# A nanobody against an archaeal PIN domain protein

The starting design is a 115-residue nanobody set against a ribonuclease PIN domain-containing protein from Candidatus Diapherotrites. All structures and binding changes here come from computer prediction, not laboratory measurement.

Target: MIYILDAAALLNNESFRFEEGDRYYTTSGVLSEWRDVRSRILAQSGIAQGALIITDPCPVSIEITMEKAEQSGTRLGGNDISLIALAAEFHSRREKFIVLTDDYSVQNVLKKIGVEFRGVMHRKIKGHRSFKGQE

Starting nanobody: QVQLQESGGGLVQPGGSLRLSCAASGSSFSFYTMGWYRQPPGKQREWVATIHSGGITFYADSVKGRFAISRDNAKNTVYLQMNDLKPEDTAVYYCNAALGLGSSWGQGTQVTVSS

Co-folded model of the target and the binder:
Amino acid sequence: MIYILDAAALLNNESFRFEEGDRYYTTSGVLSEWRDVRSRILAQSGIAQGALIITDPCPVSIEITMEKAEQSGTRLGGNDISLIALAAEFHSRREKFIVLTDDYSVQNVLKKIGVEFRGVMHRKIKGHRSFKGQE
Amino acid sequence: QVQLQESGGGLVQPGGSLRLSCAASGSSFSFYTMGWYRQPPGKQREWVATIHSGGITFYADSVKGRFAISRDNAKNTVYLQMNDLKPEDTAVYYCNAALGLGSSWGQGTQVTVSS
């Protein structure tokens, strides 16, 4: 499975680990939010193993995402815009992936563009329960 | 597409310094996330440092405080300044460029640290 990680994926889940057979992507902006020792060690390990890939969306995708957020009245920070733009690129290439995020504003935009997402807070759920609407 | 050419490798004594360069050709260098990786003899390739398009940098623990990654978008070049070199830093050093799903690698430059 391919996952795109928001900052909360490591910050809000102390049990997070890179699973064998999965691939993980994130933006440089999200990487910069992982400033605690645990998250940094985990991210560095994922990069070294080739499990975590740091990449940024192209400028055109960022511009499109900013326009969509403005038109919908959704206020998003620059890191959120970059993450959604990267997800939109993967979606346009028909990649199968899931975005891991707890941010409702990010989730609302992903829902509108038809991108699958999952909440990070699922670490408090014992694997068989989902939030309504995949919050 | 971007094409990458590393240079600046060589033989150096422990405690010495080297500066690696990675020249990029093709379009859109300023948008790429650039990185350095290395492959020590008989070992798997490992990550060394990353610099994103806006200039924020990240380092592997083994090189933090000794190595500095930088970029010059006007020259389409990324650098790795390596100080206080150790025998363990001996490796082929590779430059990487990533944008979206795309990734490109250089051919590598040899760094040898020995007395």

Numbering runs sequentially along each chain, without an antibody scheme. The binder's CDR3 lies along the end of a target strand and the loop after it: A98 rests on target T55, L99 on C58, and L101 on F90 and R93, while the backbone of G100 hydrogen-bonds to T55 and D56. In CDR1, F31 covers target P59 and T33 hydrogen-bonds to D56. F58 in CDR2 and framework W47 meet the helical target residues S32 and I47, respectively.

## CDR3 and the target strand

Should the binder carry A98Q, its predicted affinity rises sharply. Alanine touches only target T55, whereas glutamine also reaches I53, and the pose shifts. Binder T33 trades its bond to D56 for a hydrogen bond to the target I54 backbone and contact with that residue, W47 gains target A48, and F58 leaves S32. The benefit may owe as much to this reseating as to glutamine's reach. The mutant becomes the running best.

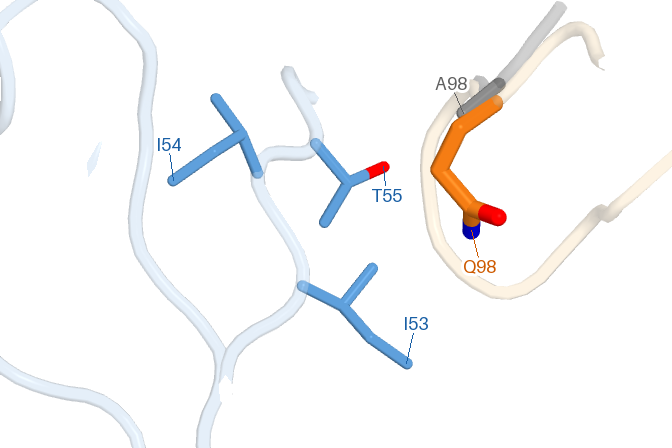
A98Q beside target I53, I54 and T55, with the old side chain gray, the new one orange and target residues blue. These views use one predicted model apiece and draw its polar contacts as dashes; the discussion ignores those that don't recur across predictions.

With Y59W and G100I in place, predicted binding falls steeply, and the mutant has no reliable pose. Both original residues bond through their backbones, Y59 in CDR2 to target Q44 and G100 to T55 and D56. A branched side chain could crowd the close approach that glycine allows, but the two substitutions cannot be separated here.

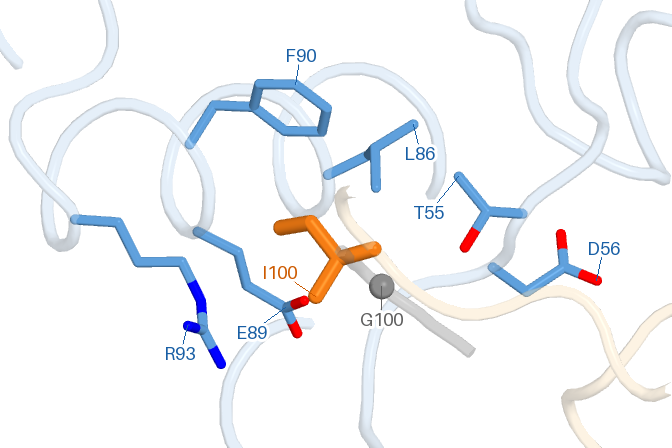
G100I among target T55, D56, L86, E89, F90 and R93.

The L101W mutant is likely on par with the running best. Leucine already lies against target F90, R93 and E95, and tryptophan keeps these while adding I2 and Y25. There seems to be room for a larger ring but no reward for it, so leucine stays.

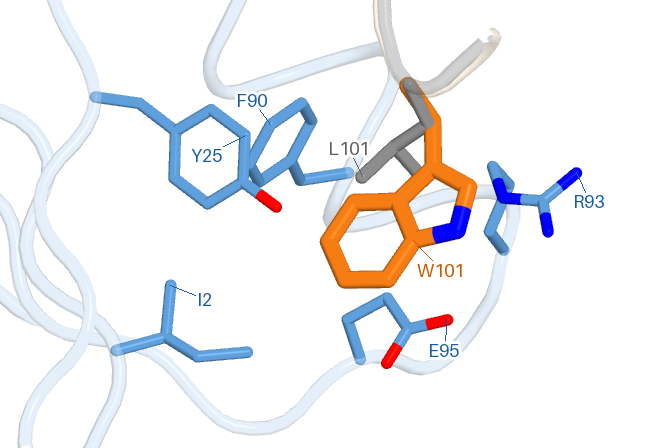
L101W with target I2, Y25, F90, R93 and E95.

From what the model says, Q98Y greatly diminishes binding. Glutamine fits against target I53 and T55, whereas the tyrosine mutant cannot be placed with confidence. A broad, rigid ring is probably too much for a site that accepts alanine or a slender chain.

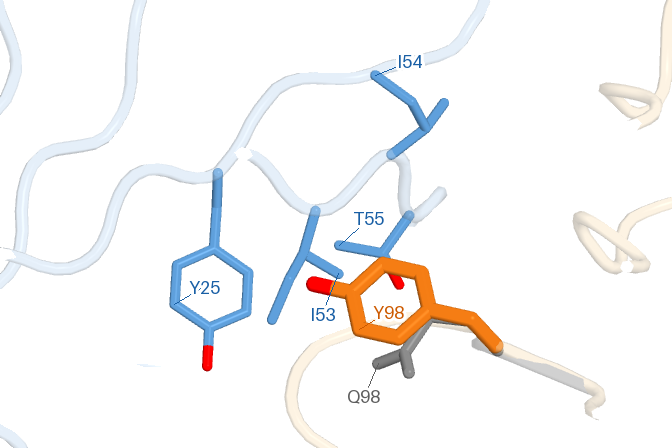
Q98Y laid onto the earlier design's pose, near target Y25, I53, I54 and T55.

## The helical patch and the neighboring strand

Carrying F58G and L101M, the binder is expected to attach far less firmly, and its placement becomes uncertain. In the shifted pose, F58 spans target L31, A43, Q44 and I47, while L101 sits on F90, R93 and E95. Stripping away the ring looks more disruptive than exchanging leucine for methionine, though this pair does not prove it.

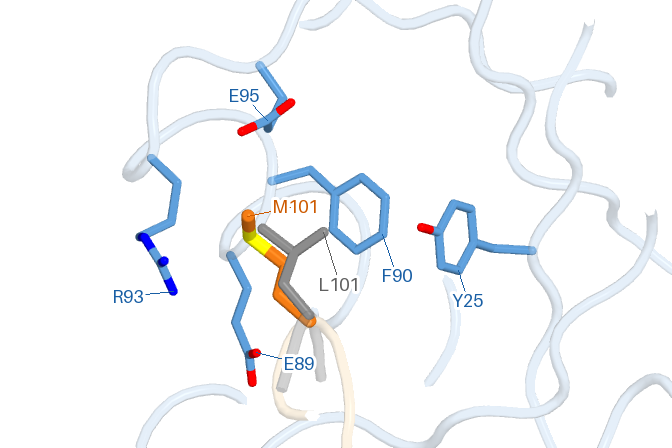
L101M laid onto the earlier design's pose, near target Y25, E89, F90, R93 and E95.

Here T33D with F58Y lowers predicted binding severely, again leaving no dependable pose. Aspartate would put a charge where threonine meets target I54, close to the acidic D56. Tyrosine would add a hydroxyl to the largely nonpolar patch under F58. Either could be costly.

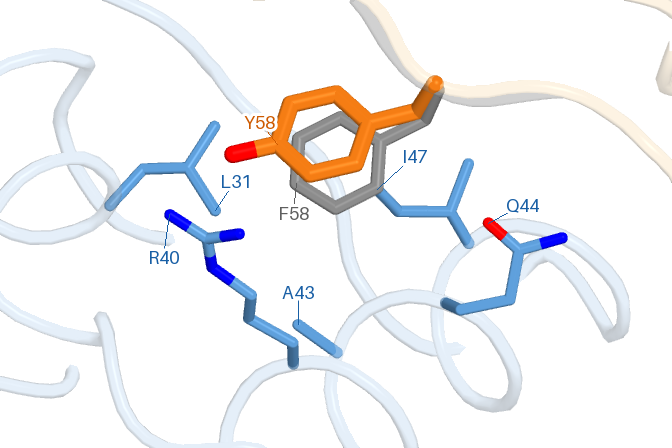
F58Y laid onto the earlier design's pose, near target L31, R40, A43, Q44 and I47.

Should the binder carry Q98K, its predicted affinity holds about steady. Lysine keeps the contact with target I53 but gives up T55, and binder L101 loses E95. Since lysine matches glutamine while alanine and tyrosine fall short, a long, flexible chain appears to matter more than the amide. Glutamine is retained.

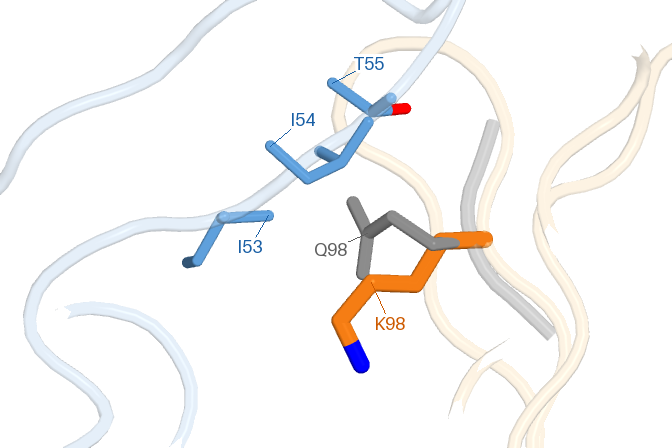
Q98K beside target I53, I54 and T55.

## Around the target's D56 to P59 loop and the adjoining helices

With F31E in place, modelled binding falls. Phenylalanine covers target P59, a typical pairing of an aromatic face with a proline ring, while glutamate only grazes P59 and D56. Lost packing and a like charge near D56 are plausible causes. New hydrogen bonds from binder D61 and K64 to target Q44 do not compensate.

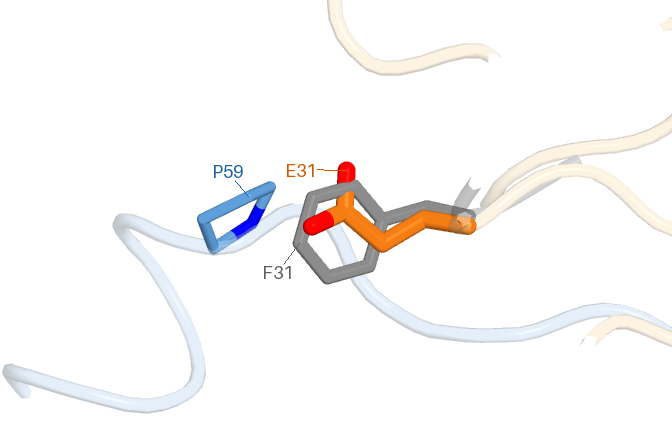
F31E next to target P59.

The mutant combining F31L and L99P is likely much weaker than the running best, and no trustworthy pose emerges. It replaces both the ring on target P59 and the leucine on D56 and C58. Proline might also distort CDR3 just ahead of the G100 backbone bonds, but the cost cannot be assigned to either substitution.

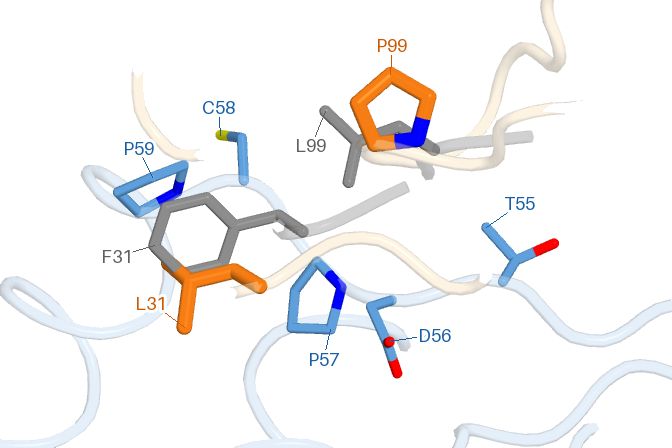
L99P and F31L along target T55, D56, P57, C58 and P59.

By the model's account, F58S greatly diminishes binding. Where phenylalanine spans target L31, A43, Q44 and I47, serine merely brushes L31. The losses spread: binder T33 no longer rests on target I54, W47 leaves Q44, and the Y59 backbone bond to Q44 disappears. A large nonpolar side chain here seems to brace the surrounding interface.

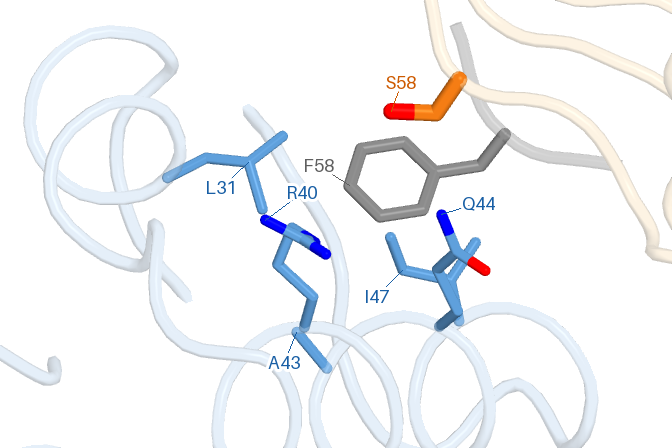
F58S facing target L31, R40, A43, Q44 and I47.

Carrying L99W and G100T, the binder is predicted to hold the target much less firmly, with no convincing pose. Both substitutions add bulk where CDR3 runs closest to target T55, D56 and C58. Crowding is a reasonable guess, but glycine has again been replaced along with another residue, so its own importance remains an inference.

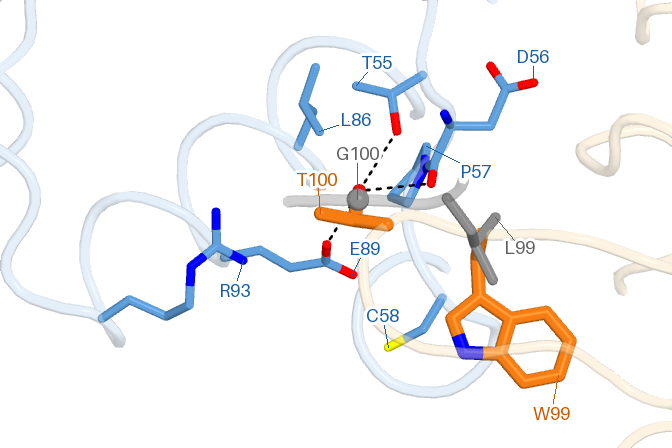
G100T and L99W near target T55, D56, P57, C58, L86, E89 and R93.

Here T33S lowers predicted binding. Threonine both hydrogen-bonds to the target I54 backbone and nestles against that residue, whereas serine hardly reaches it. Serine still has a hydroxyl, which suggests that threonine's methyl group supplies packing and helps orient the bond.

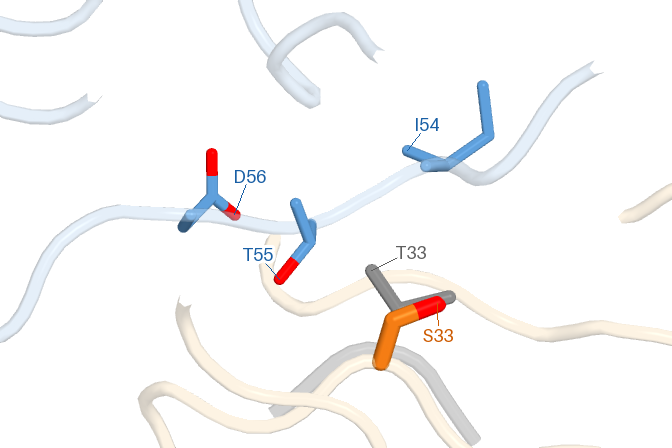
T33S beside target I54, T55 and D56.

Should the binder carry S28I and F31Y, its predicted affinity rises. Both lie in CDR1, where I28, like the serine before it, only skims target P59, and Y31 covers that proline as phenylalanine did. Elsewhere, binder Q98 gains a hydrogen bond to target T55. The local contacts do not explain the gain, and neither substitution can be credited alone. Both enter the running best.

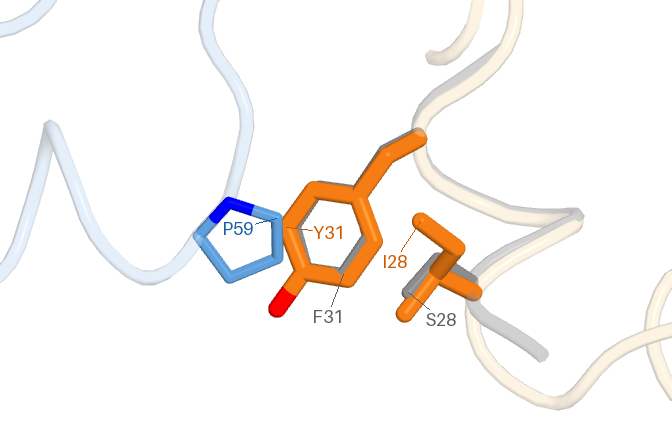
F31Y and S28I near target P59.

With Y31L and F58V in place, predicted binding drops sharply. Leucine still contacts target P59, but valine keeps only Q44, losing target L31 and I47. Binder H52 also leaves target L31, and the hydrogen bonds from binder S53 to target S28 and from Q98 to T55 disappear, although D61 and K64 bond to Q44. A shortened residue 58 fits the serine result, but the lost ring at binder position 31 may contribute.

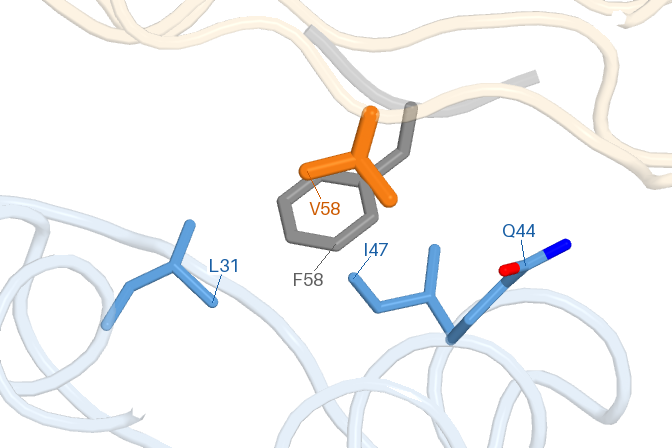
F58V facing target L31, Q44 and I47.

On its own, L99W likely leaves the binder far looser than the running best. Leucine rests on target D56 and C58, while tryptophan loses that packing and makes a backbone hydrogen bond to T55 instead. The large ring probably cannot settle against this loop, which could suffice to explain the earlier result with G100T.

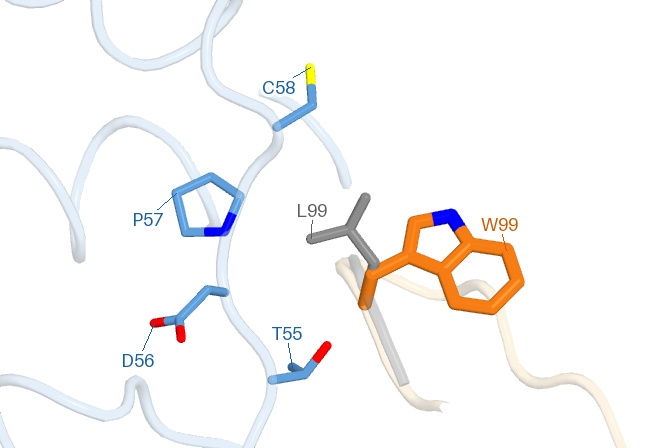
L99W along target T55, D56, P57 and C58.

## CDR2 against the target helices

From what the model says, H52T enhances binding. Histidine presses on target S28 and L31, whereas threonine makes only glancing contact with these and I54. Meanwhile, binder I56 gains contact with target L31. The smaller residue may let CDR2 settle so that its nonpolar neighbor can reach the helix. The substitution is carried forward.

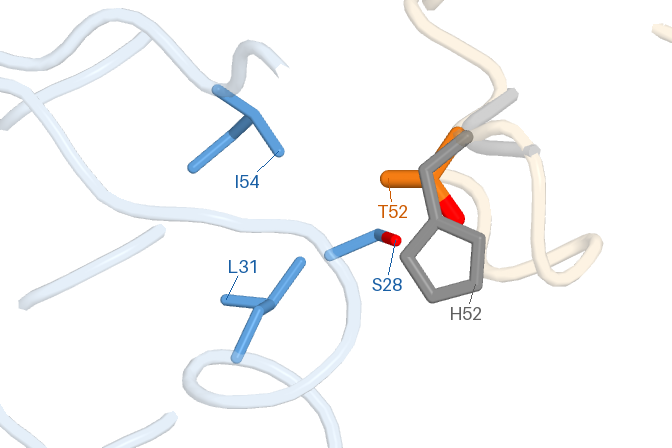
H52T near target S28, L31 and I54.

Carrying F58M, the binder is expected to attach about as firmly as the running best. Methionine covers the same target residues as phenylalanine, L31, A43, Q44 and I47, and binder D61 and K64 add hydrogen bonds to Q44. Set beside serine, this suggests that the patch needs nonpolar reach, with aromaticity optional. Phenylalanine stays.

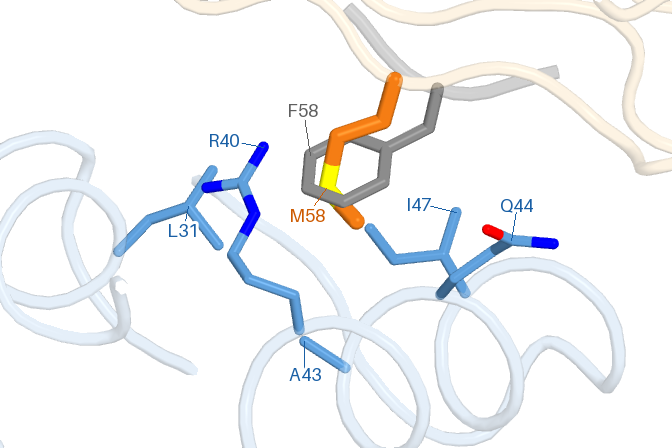
F58M facing target L31, R40, A43, Q44 and I47.

## The whole interface

The best design overall carries S28I, F31Y, H52T and A98Q. It has a confidently modelled interface and is predicted to bind far better than the start.

Final nanobody: QVQLQESGGGLVQPGGSLRLSCAASGSIFSYYTMGWYRQPPGKQREWVATITSGGITFYADSVKGRFAISRDNAKNTVYLQMNDLKPEDTAVYYCNAQLGLGSSWGQGTQVTVSS

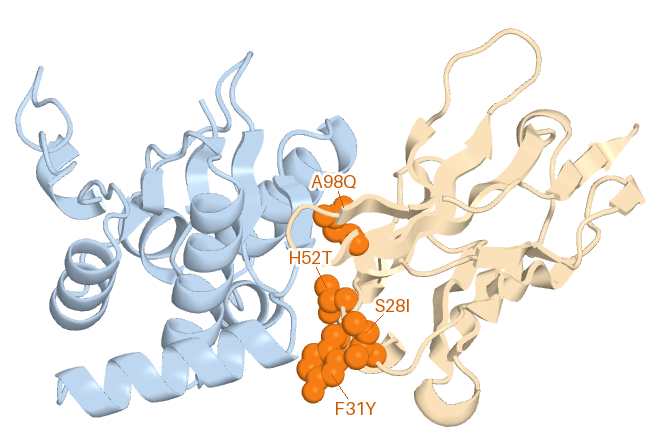
The final complex, with the target pale blue, the binder pale orange and side chains that differ from the start as orange spheres.

Along the target's I53 to C58 stretch, the predictions favor a long, flexible glutamine or lysine at binder position 98, threonine at 33 and leucine at 99. Glycine at 100 supplies backbone bonds and seems prudent to keep, although it was never changed alone. Binder position 101 accepts leucine or tryptophan against target F90, R93 and E95.

On the helical patch of target L31, A43, Q44 and I47, they favor phenylalanine or methionine at binder position 58, supported by W47 and I56, with threonine preferred to histidine at 52. Target P59 is best covered by an aromatic residue at binder position 31, with tyrosine favored in combination with I28.

They disfavor bulky rings at binder positions 98 and 99, serine at 33 or 58, and glutamate at 31. Extra contacts on the target's I2 and Y25, or extra hydrogen bonds to its Q44, bring no evident predicted gain and do not make up for lost packing.